# Redesigning a nanobody against a ketosteroid isomerase homolog

The target was a ketosteroid isomerase homolog from Actinomycetes.

Target sequence: MTPQQAADRLLAAFAAHDTAGYFACFAGDATFLFHTTPGLLRSRSDYEQLWYGWESDGFRVLSCTSSDQDMRVYGDTAIFTHSVRTIVFSDGAEQTLTERETIVFRHDGDQWLAVHEHLSGDPS

Starting nanobody, numbered sequentially rather than by an antibody scheme: QVQLQESGGGLVQAGGSLRLSCTTSGLILKFYILSWFRQAPGEEREFVGAIDGLGGGTDYADSVKGRFTISRDNAKNTFYLQMNSLKTEDTAVYYCAARRISKWPLKNPKLYWGQGTQVTVSS

Here is the predicted structure of the unmutated complex.
Amino acid sequence: MTPQQAADRLLAAFAAHDTAGYFACFAGDATFLFHTTPGLLRSRSDYEQLWYGWESDGFRVLSCTSSDQDMRVYGDTAIFTHSVRTIVFSDGAEQTLTERETIVFRHDGDQWLAVHEHLSGDPS
Amino acid sequence: QVQLQESGGGLVQAGGSLRLSCTTSGLILKFYILSWFRQAPGEEREFVGAIDGLGGGTDYADSVKGRFTISRDNAKNTFYLQMNSLKTEDTAVYYCAARRISKWPLKNPKLYWGQGTQVTVSS
């Protein structure tokens, strides 16, 4: 598996709202900085629990379009950056989000797993 | 089912102190932004302060900075508003609220509210 194949797998699972497939792309010790969370999420399990809570409130990812992709490999670490346009259903309405995202992958056996995600708003 | 219940309201003289409690059920505090609001008669409900459940970071309205402190006890599923140096202008119904931490700045986030507790500050 290449780092680009790992990124493609993660993005496809997220865009399809494939919850099991999406979280399988992350290491258990992954960390997350989302632009509306006040601090660092310190594990995949913490993000999963938030996600399940959102789902119980009716949340779904309806689409996710990635552009301006850049993949840089530094030994067993890869840094992926891209712009994303995401449409979600939440709180009874569709909402469109434009953002920039960094995902750090770590080589782990036969695969590359995401170990960090940083999400920020797109100024445009 | 998520529920919030305020307690600790009452009558206090200006310069005095009160501690409000918000007891929660059906949620894990660390995944929520925990907030206090207040509403005086004839006015709109206003933000008082918040504590994030993850890192414990706090934010306060300018009118209460230095006098009010928000804290939480995750083991008791309870968060608090310590009100010191109370002024007659602090008289209001105080509400606790919680919203689930979000990944995105979504419109109309779901908030869970308490019923409110009266705080009256006499001169």

The structures and the effect of every replacement were computed, not measured.

## 1. N108Q+P109S

If I had to sum up the prediction for N108Q+P109S in a word, it'd be worse. Both binder positions sat in CDR3 and only grazed target Asp91, before and after. The visible losses came earlier in the loop: binder Lys103 gave up its hydrogen bond to target Tyr22, and binder Trp104 lost those to target Thr36 and Glu99. One or both original residues may have helped shape the loop. The starting design remained the running best.

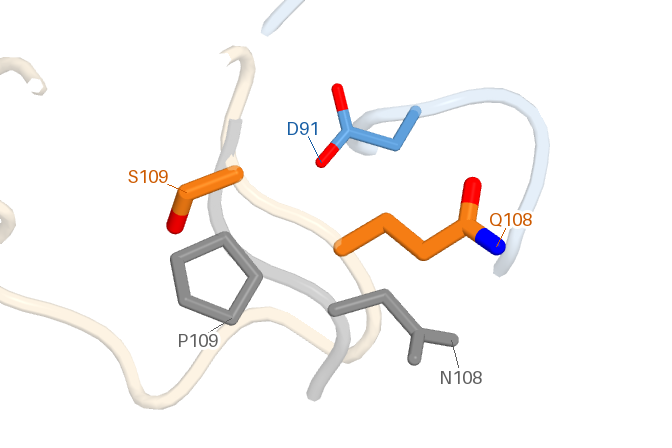
N108Q+P109S beside target Asp91, with old side chains in gray, new ones in orange and the target's residue in blue. These views use one predicted model apiece and draw its polar contacts as dashes; some don't hold up in repeat predictions, and the text doesn't count them.

## 2. I101F+P105G

The I101F+P105G change was predicted to be neutral for binding. In the binder's CDR3, Phe101 kept the isoleucine's contacts with target Thr37, Pro38 and Trp54 and also reached Leu50, while binder Ser102 gained a backbone hydrogen bond to target Thr37. Binder Gly105, having no side chain, lost most of the proline's packing against target His35 and Thr36. Gains and losses may have cancelled, and the pair was not kept.

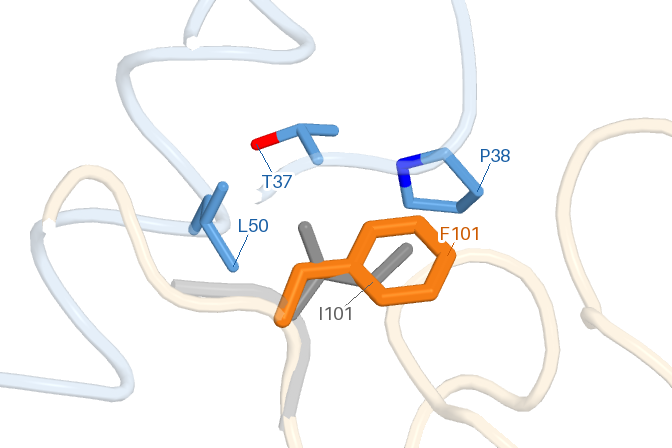
I101F with target Thr37, Pro38 and Leu50.

## 3. L54F+K107Y

The L54F+K107Y variant was compared with the running best, and its predicted binding was judged worse. In CDR2, binder Leu54 had rested on target Pro38 and Leu41; phenylalanine left Pro38 and lay along Gly39, Leu40 and Leu41. In CDR3, binder Tyr107 met target Ser90 but lacked the backbone hydrogen bond that lysine had made to target Gln95. Either ring could have been a poor fit, and both were dropped.

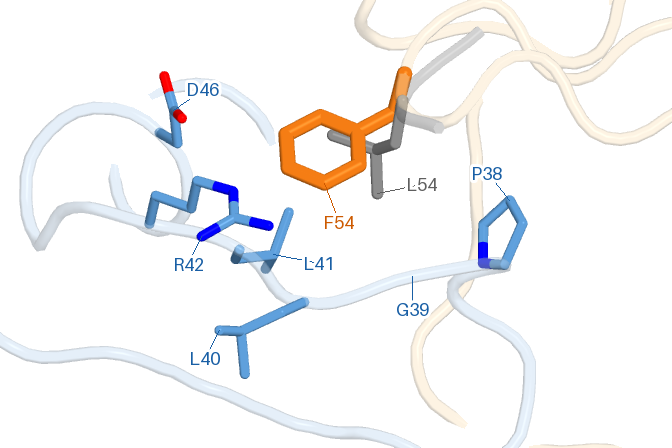
L54F with the target loop from Pro38 to Arg42, and Asp46.

## 4. I28Y

With I28Y in place, modelled binding was about the same as for the running best. Binder Ile28, in CDR1, had only brushed target Gln49, and tyrosine found no lasting contact at all. The extra ring and hydroxyl apparently had nothing to work with at this edge of the site, so isoleucine stayed.

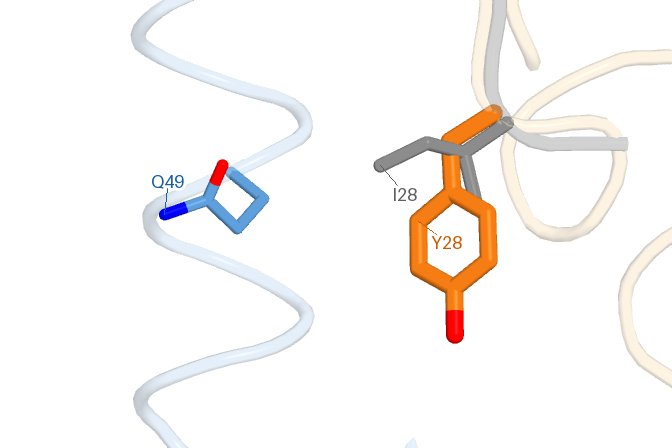
I28Y with target Gln49.

## 5. L29F+L111I

The predicted effect of L29F+L111I on binding was positive. Neither binder position, 29 in CDR1 or 111 in CDR3, held a consistent contact with the target before or after. Elsewhere, binder Leu106 lost its packing against target Leu97, so the contacts did not explain the gain. Better internal support for the loops was one possibility. Both replacements went into the new running best.

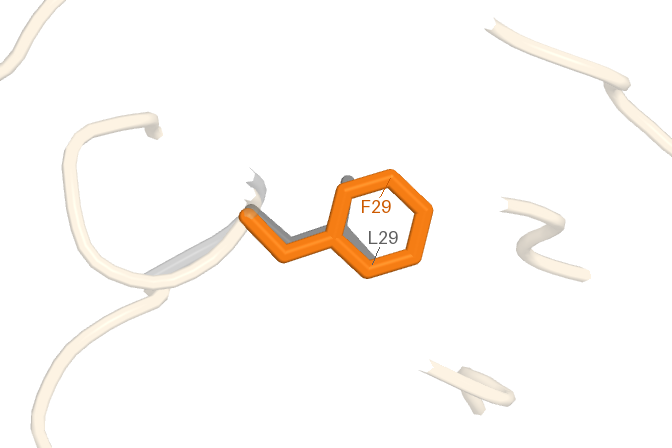
L29F, with no target residue near enough to be drawn.

## 6. L54W+P109N

In a word, the prediction for L54W+P109N was worse. Binder Trp54 kept the leucine's contacts with target Pro38 and Leu41, traded Gly39 for Asp46, and hydrogen-bonded to the backbone of Leu40. Binder Asn109, like the proline, hardly reached target Asp91. Meanwhile target Thr36 lost a hydrogen bond from binder Ser102 and packing from binder Pro105.

This was the second setback involving an aromatic at binder position 54, and the second involving loss of Pro109. Neither was tested alone, so the blame could not be divided. The pair was discarded.

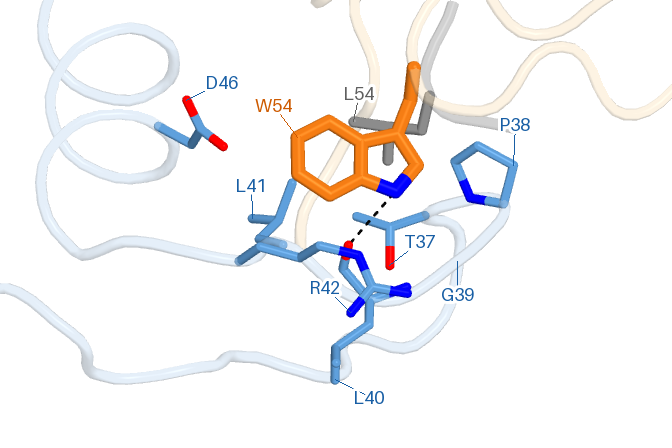
L54W with the target loop from Thr37 to Arg42, and Asp46.

## 7. W104Y

The W104Y change came out neutral for predicted binding. Binder Trp104, in CDR3, had filled a hydrophobic pocket of target Phe14, Phe59, Val88, Leu97 and Leu119, with hydrogen bonds to Glu99 and, through its backbone, Thr36. Tyrosine lost both bonds and the contacts with target Phe14 and Leu119, but still lay against Phe59, Val88, Leu97 and Glu99.

A smaller aromatic ring seemed to be enough, perhaps helped by new packing of binder Pro105 against target Leu97 and binder Leu106 against target Ser90. Tryptophan was retained.

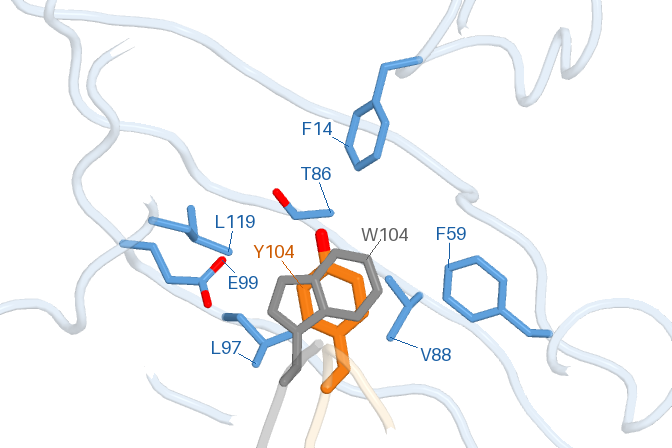
W104Y among target Phe14, Phe59, Val88, Leu97, Glu99 and Leu119.

## 8. I101F

Set against the running best, the I101F variant was judged better in predicted binding. Binder Phe101 kept the packing against target Thr37 and Pro38 and the backbone hydrogen bond to target Trp54, though it lost the isoleucine's contact with Leu50. As in variant 2, binder Ser102 gained a backbone hydrogen bond to target Thr37.

Aromatic rings often sit well against proline, so a better fit may have outweighed some lost packing here and nearby. The result also hinted that P105G had masked a benefit in variant 2, although the background sequence had changed since. I101F was carried forward.

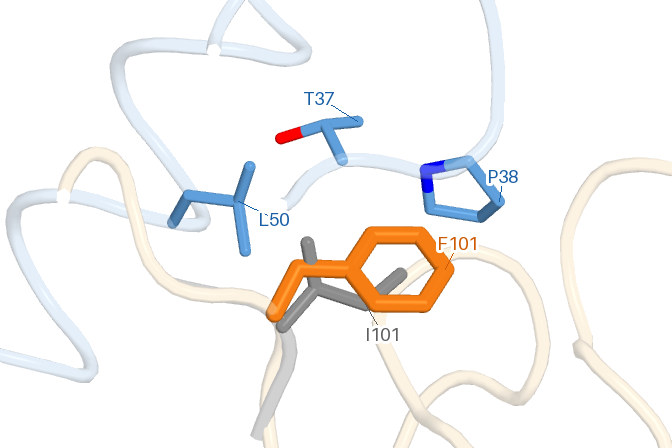
I101F alongside target Thr37, Pro38 and Leu50.

## 9. W104L+P109V

With W104L+P109V in place, binding was predicted to be weaker than for the running best. Binder Leu104 kept only target Leu97, losing Phe14, Phe59, Val88 and both of the tryptophan's hydrogen bonds. Binder Val109 just skimmed target Ser90 and Asp91, and neighboring binder Lys110 lost its backbone hydrogen bond to that aspartate.

Given that tyrosine had been tolerated, leucine was plausibly too small to span the pocket, but removing the proline could also have contributed. Neither replacement was kept.

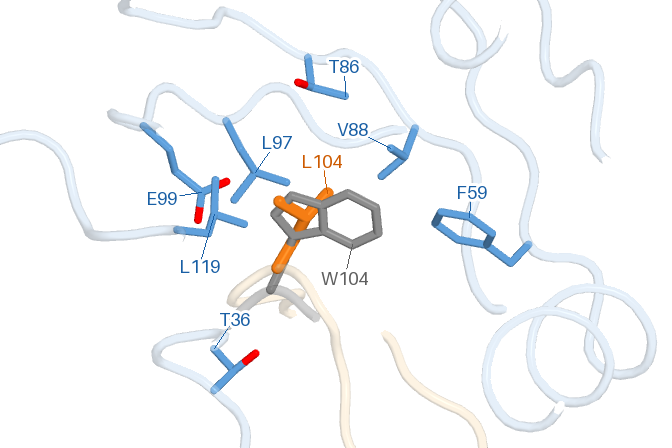
W104L with target Thr36, Phe59, Val88, Leu97 and Glu99.

## 10. Y32F+G55E

The computed effect of Y32F+G55E on binding was positive. Binder position 32, in CDR1, had no persistent target contact with either ring. In CDR2, binder Gly55 had none either, whereas glutamate settled against target Pro38 and Gly39. It formed no salt bridge, so any benefit may have come from covering more of that loop.

Hydrogen bonds in CDR3 also shifted: binder Lys103 gained a backbone-to-backbone bond with target His35, while bonds to target Thr36, Thr37 and Gly53 were lost. Neither replacement was isolated, and both entered the running best.

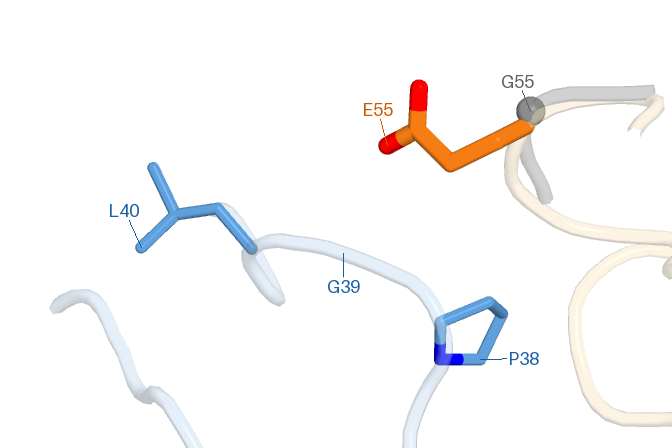
G55E with target Pro38, Gly39 and Leu40.

## 11. I28T

If I had to give the predicted effect of I28T one word, it'd be neutral. Binder Thr28 lost the isoleucine's glancing contact with target Gln49, and no other contacts changed. With a large aromatic and a small polar residue both tolerated, this position seemed to contribute little. The running best was unchanged.

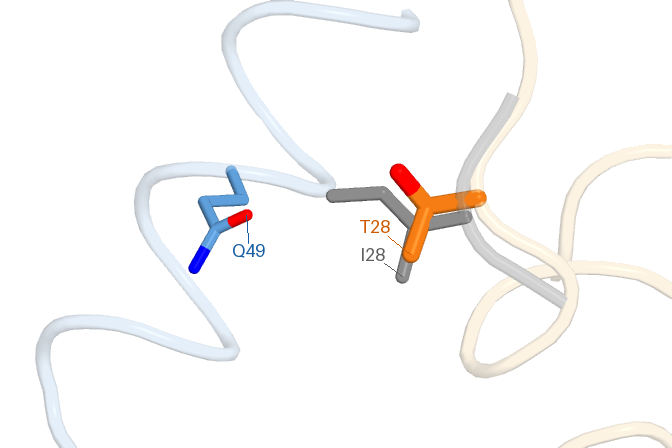
I28T with target Gln49.

## 12. D52E+W104R

The D52E+W104R change was predicted to hurt binding. In CDR2, binder Glu52 leaned on target Pro38 just as aspartate had. Binder Arg104 formed a salt bridge with target Glu99 and a backbone hydrogen bond to Thr36, and touched His35 and Leu97, but it abandoned target Phe14, Phe59, Val88 and Leu119.

My reading was that a charge pair could not repay the lost hydrophobic packing, since burying charges costs them their water. A contribution from D52E could not be excluded. The pair was dropped.

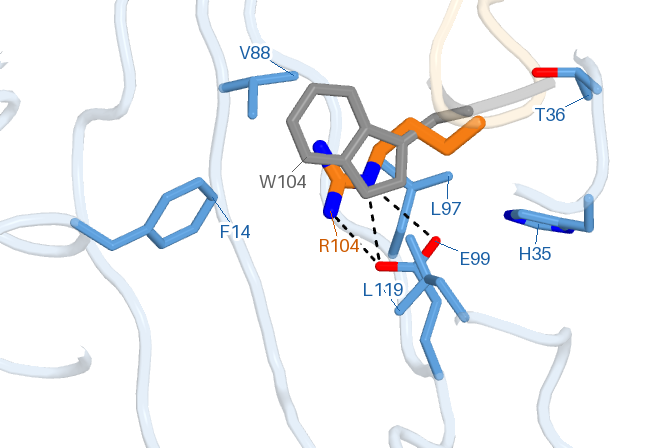
W104R with target Phe14, His35, Thr36, Val88, Leu97, Glu99 and Leu119.

## 13. P105F

The P105F variant was weighed against the running best, and its modelled binding was judged equivalent. Binder Phe105 lay against target His35 and Thr36, as proline had. Next door, binder Trp104 regained its backbone hydrogen bond to target Thr36 but lost touch with target Leu119. The larger side chain found no new partner, and proline stayed.

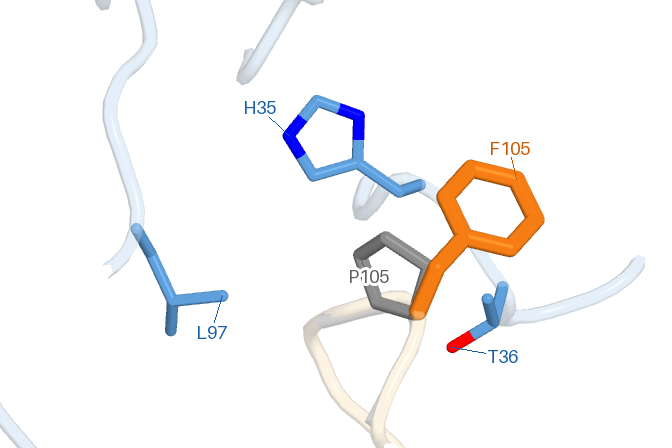
P105F with target His35, Thr36 and Leu97.

## 14. F31R+L106E

With F31R+L106E in place, predicted binding was far weaker than for the running best. Binder Phe31, in CDR1, had covered Asp46, Gln49 and Leu50 on a target helix. Arginine kept the last two but lost Asp46, despite their opposite charges. In CDR3, binder Leu106 had rested on target strand residues Gln95 and Leu97, whereas glutamate only grazed Ser90 and Gln95.

Backbone hydrogen bonds from binder Lys107 to target Gln95 and binder Lys110 to target Asp91 also disappeared, although binder Pro105 gained one to that glutamine. Both replacements put a charge where a hydrophobic side chain had packed, which probably explained the large drop, though their shares were unknown. Neither was kept.

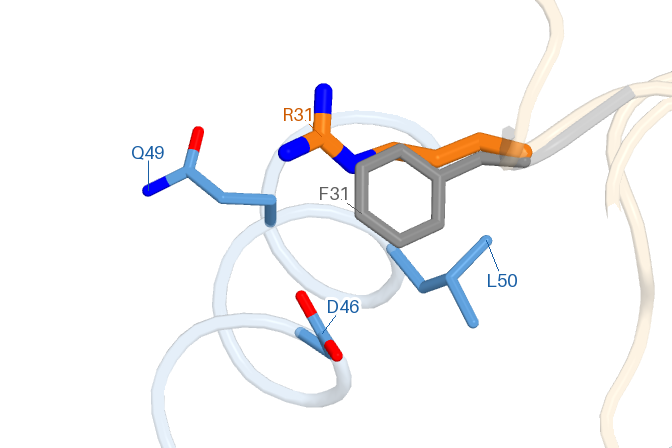
F31R with target Asp46, Gln49 and Leu50.

## 15. I33T

The expected effect of I33T on binding was neutral. Binder position 33, in CDR1, made no sustained target contact with either side chain. Binder Leu106 slipped off target Leu97, as it had in variants 4 and 5, again with no evident penalty. Isoleucine was retained.

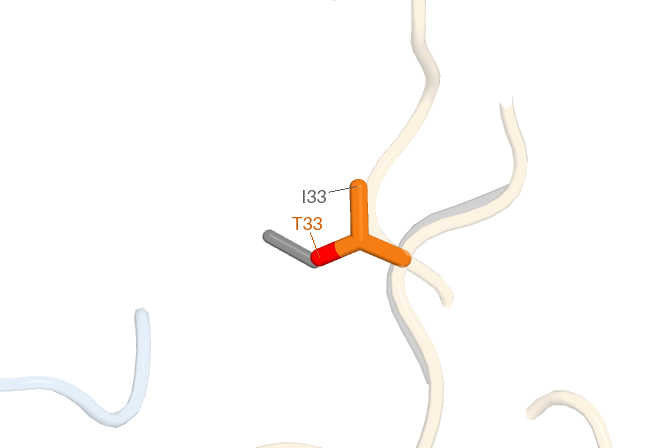
I33T, with no target residue close enough to appear.

## 16. R100N

My one-word summary of the prediction for R100N would be worse. Binder Arg100, in CDR3, had stretched along Leu50, Gly53 and Trp54 of the target helix and formed a salt bridge with Asp57. The shorter, uncharged asparagine kept only target Trp54, and binder Lys103, Trp104 and Leu106 also lost contacts. Because this replacement came alone, it suggested that arginine's reach, its charge or both mattered here. Arginine stayed.

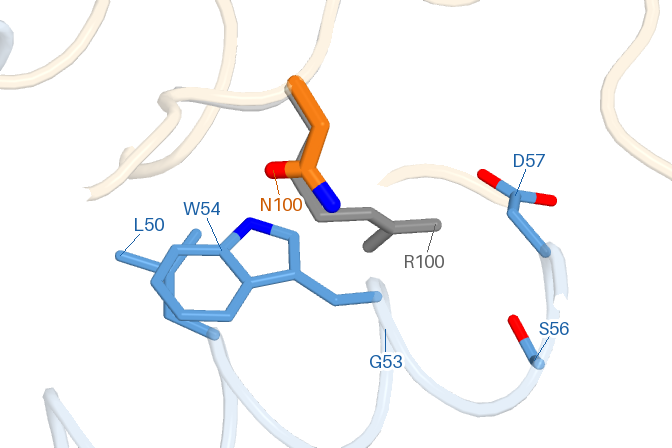
R100N with target Leu50, Gly53, Trp54, Ser56 and Asp57.

## 17. K110T

The K110T change was neutral for computed binding. Binder Thr110, in CDR3, kept the lysine's backbone hydrogen bond to target Asp91 and added another through its hydroxyl. A new hydrogen bond often gains little when it merely replaces one with water, which may have happened here. The replacement was not carried forward.

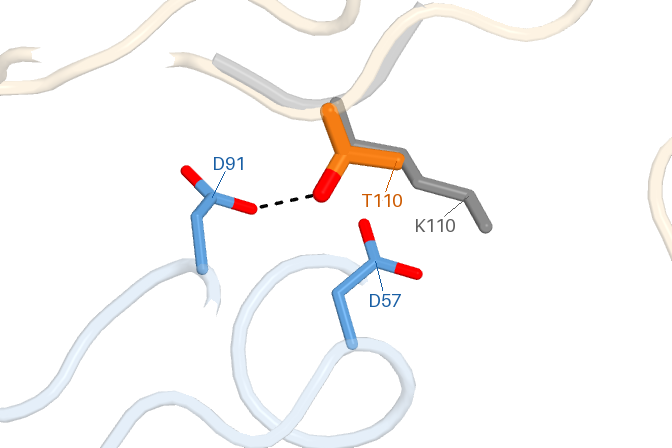
K110T with target Asp57 and Asp91.

## The final design and what the predictions favored

The overall best was variant 10, which carried L29F+Y32F+G55E+I101F+L111I. Its predicted binding was far better than that of the starting design, and its interface was modelled with confidence.

Final sequence: QVQLQESGGGLVQAGGSLRLSCTTSGLIFKFFILSWFRQAPGEEREFVGAIDGLEGGTDYADSVKGRFTISRDNAKNTFYLQMNSLKTEDTAVYYCAARRFSKWPLKNPKIYWGQGTQVTVSS

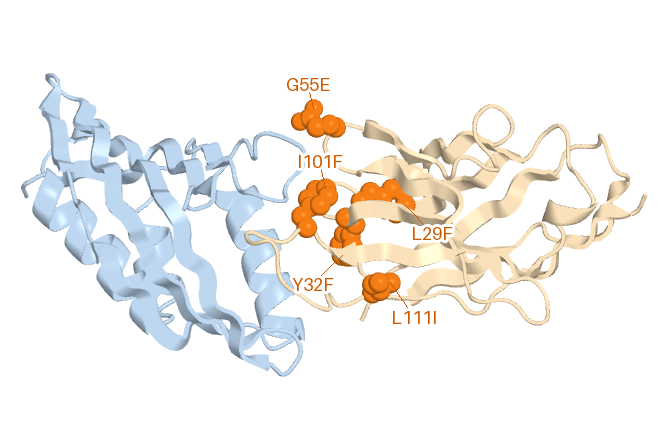
The whole final complex, with the target in pale blue, the binder in pale orange and the side chains that differ from the start as orange spheres.

The predictions favored an interface carried mainly by the binder's CDR3. Position 100 suited a long, positive side chain that could follow the target helix to Asp57. Position 101 favored phenylalanine against target Thr37 and Pro38, and position 104 an aromatic ring, tryptophan or tyrosine, among target Phe59, Val88 and Leu97. Binder Lys103 was never replaced, but its bonds to target Tyr22, Tyr47 and Glu117 made it look central.

Around that core, the favored design kept hydrophobic binder residues at 31 and 106, and covered target Pro38 with binder Asp52, Leu54 and Glu55. Binder positions 28, 33, 105 and 110 tolerated the single replacements tried without improving.

The predictions argued against exchanging binder Arg100 for a short, neutral residue. On the evidence of paired replacements only, they also disfavored charges at binder positions 31 and 106, non-aromatic residues at 104, bulky aromatics at 54 and removal of Pro109.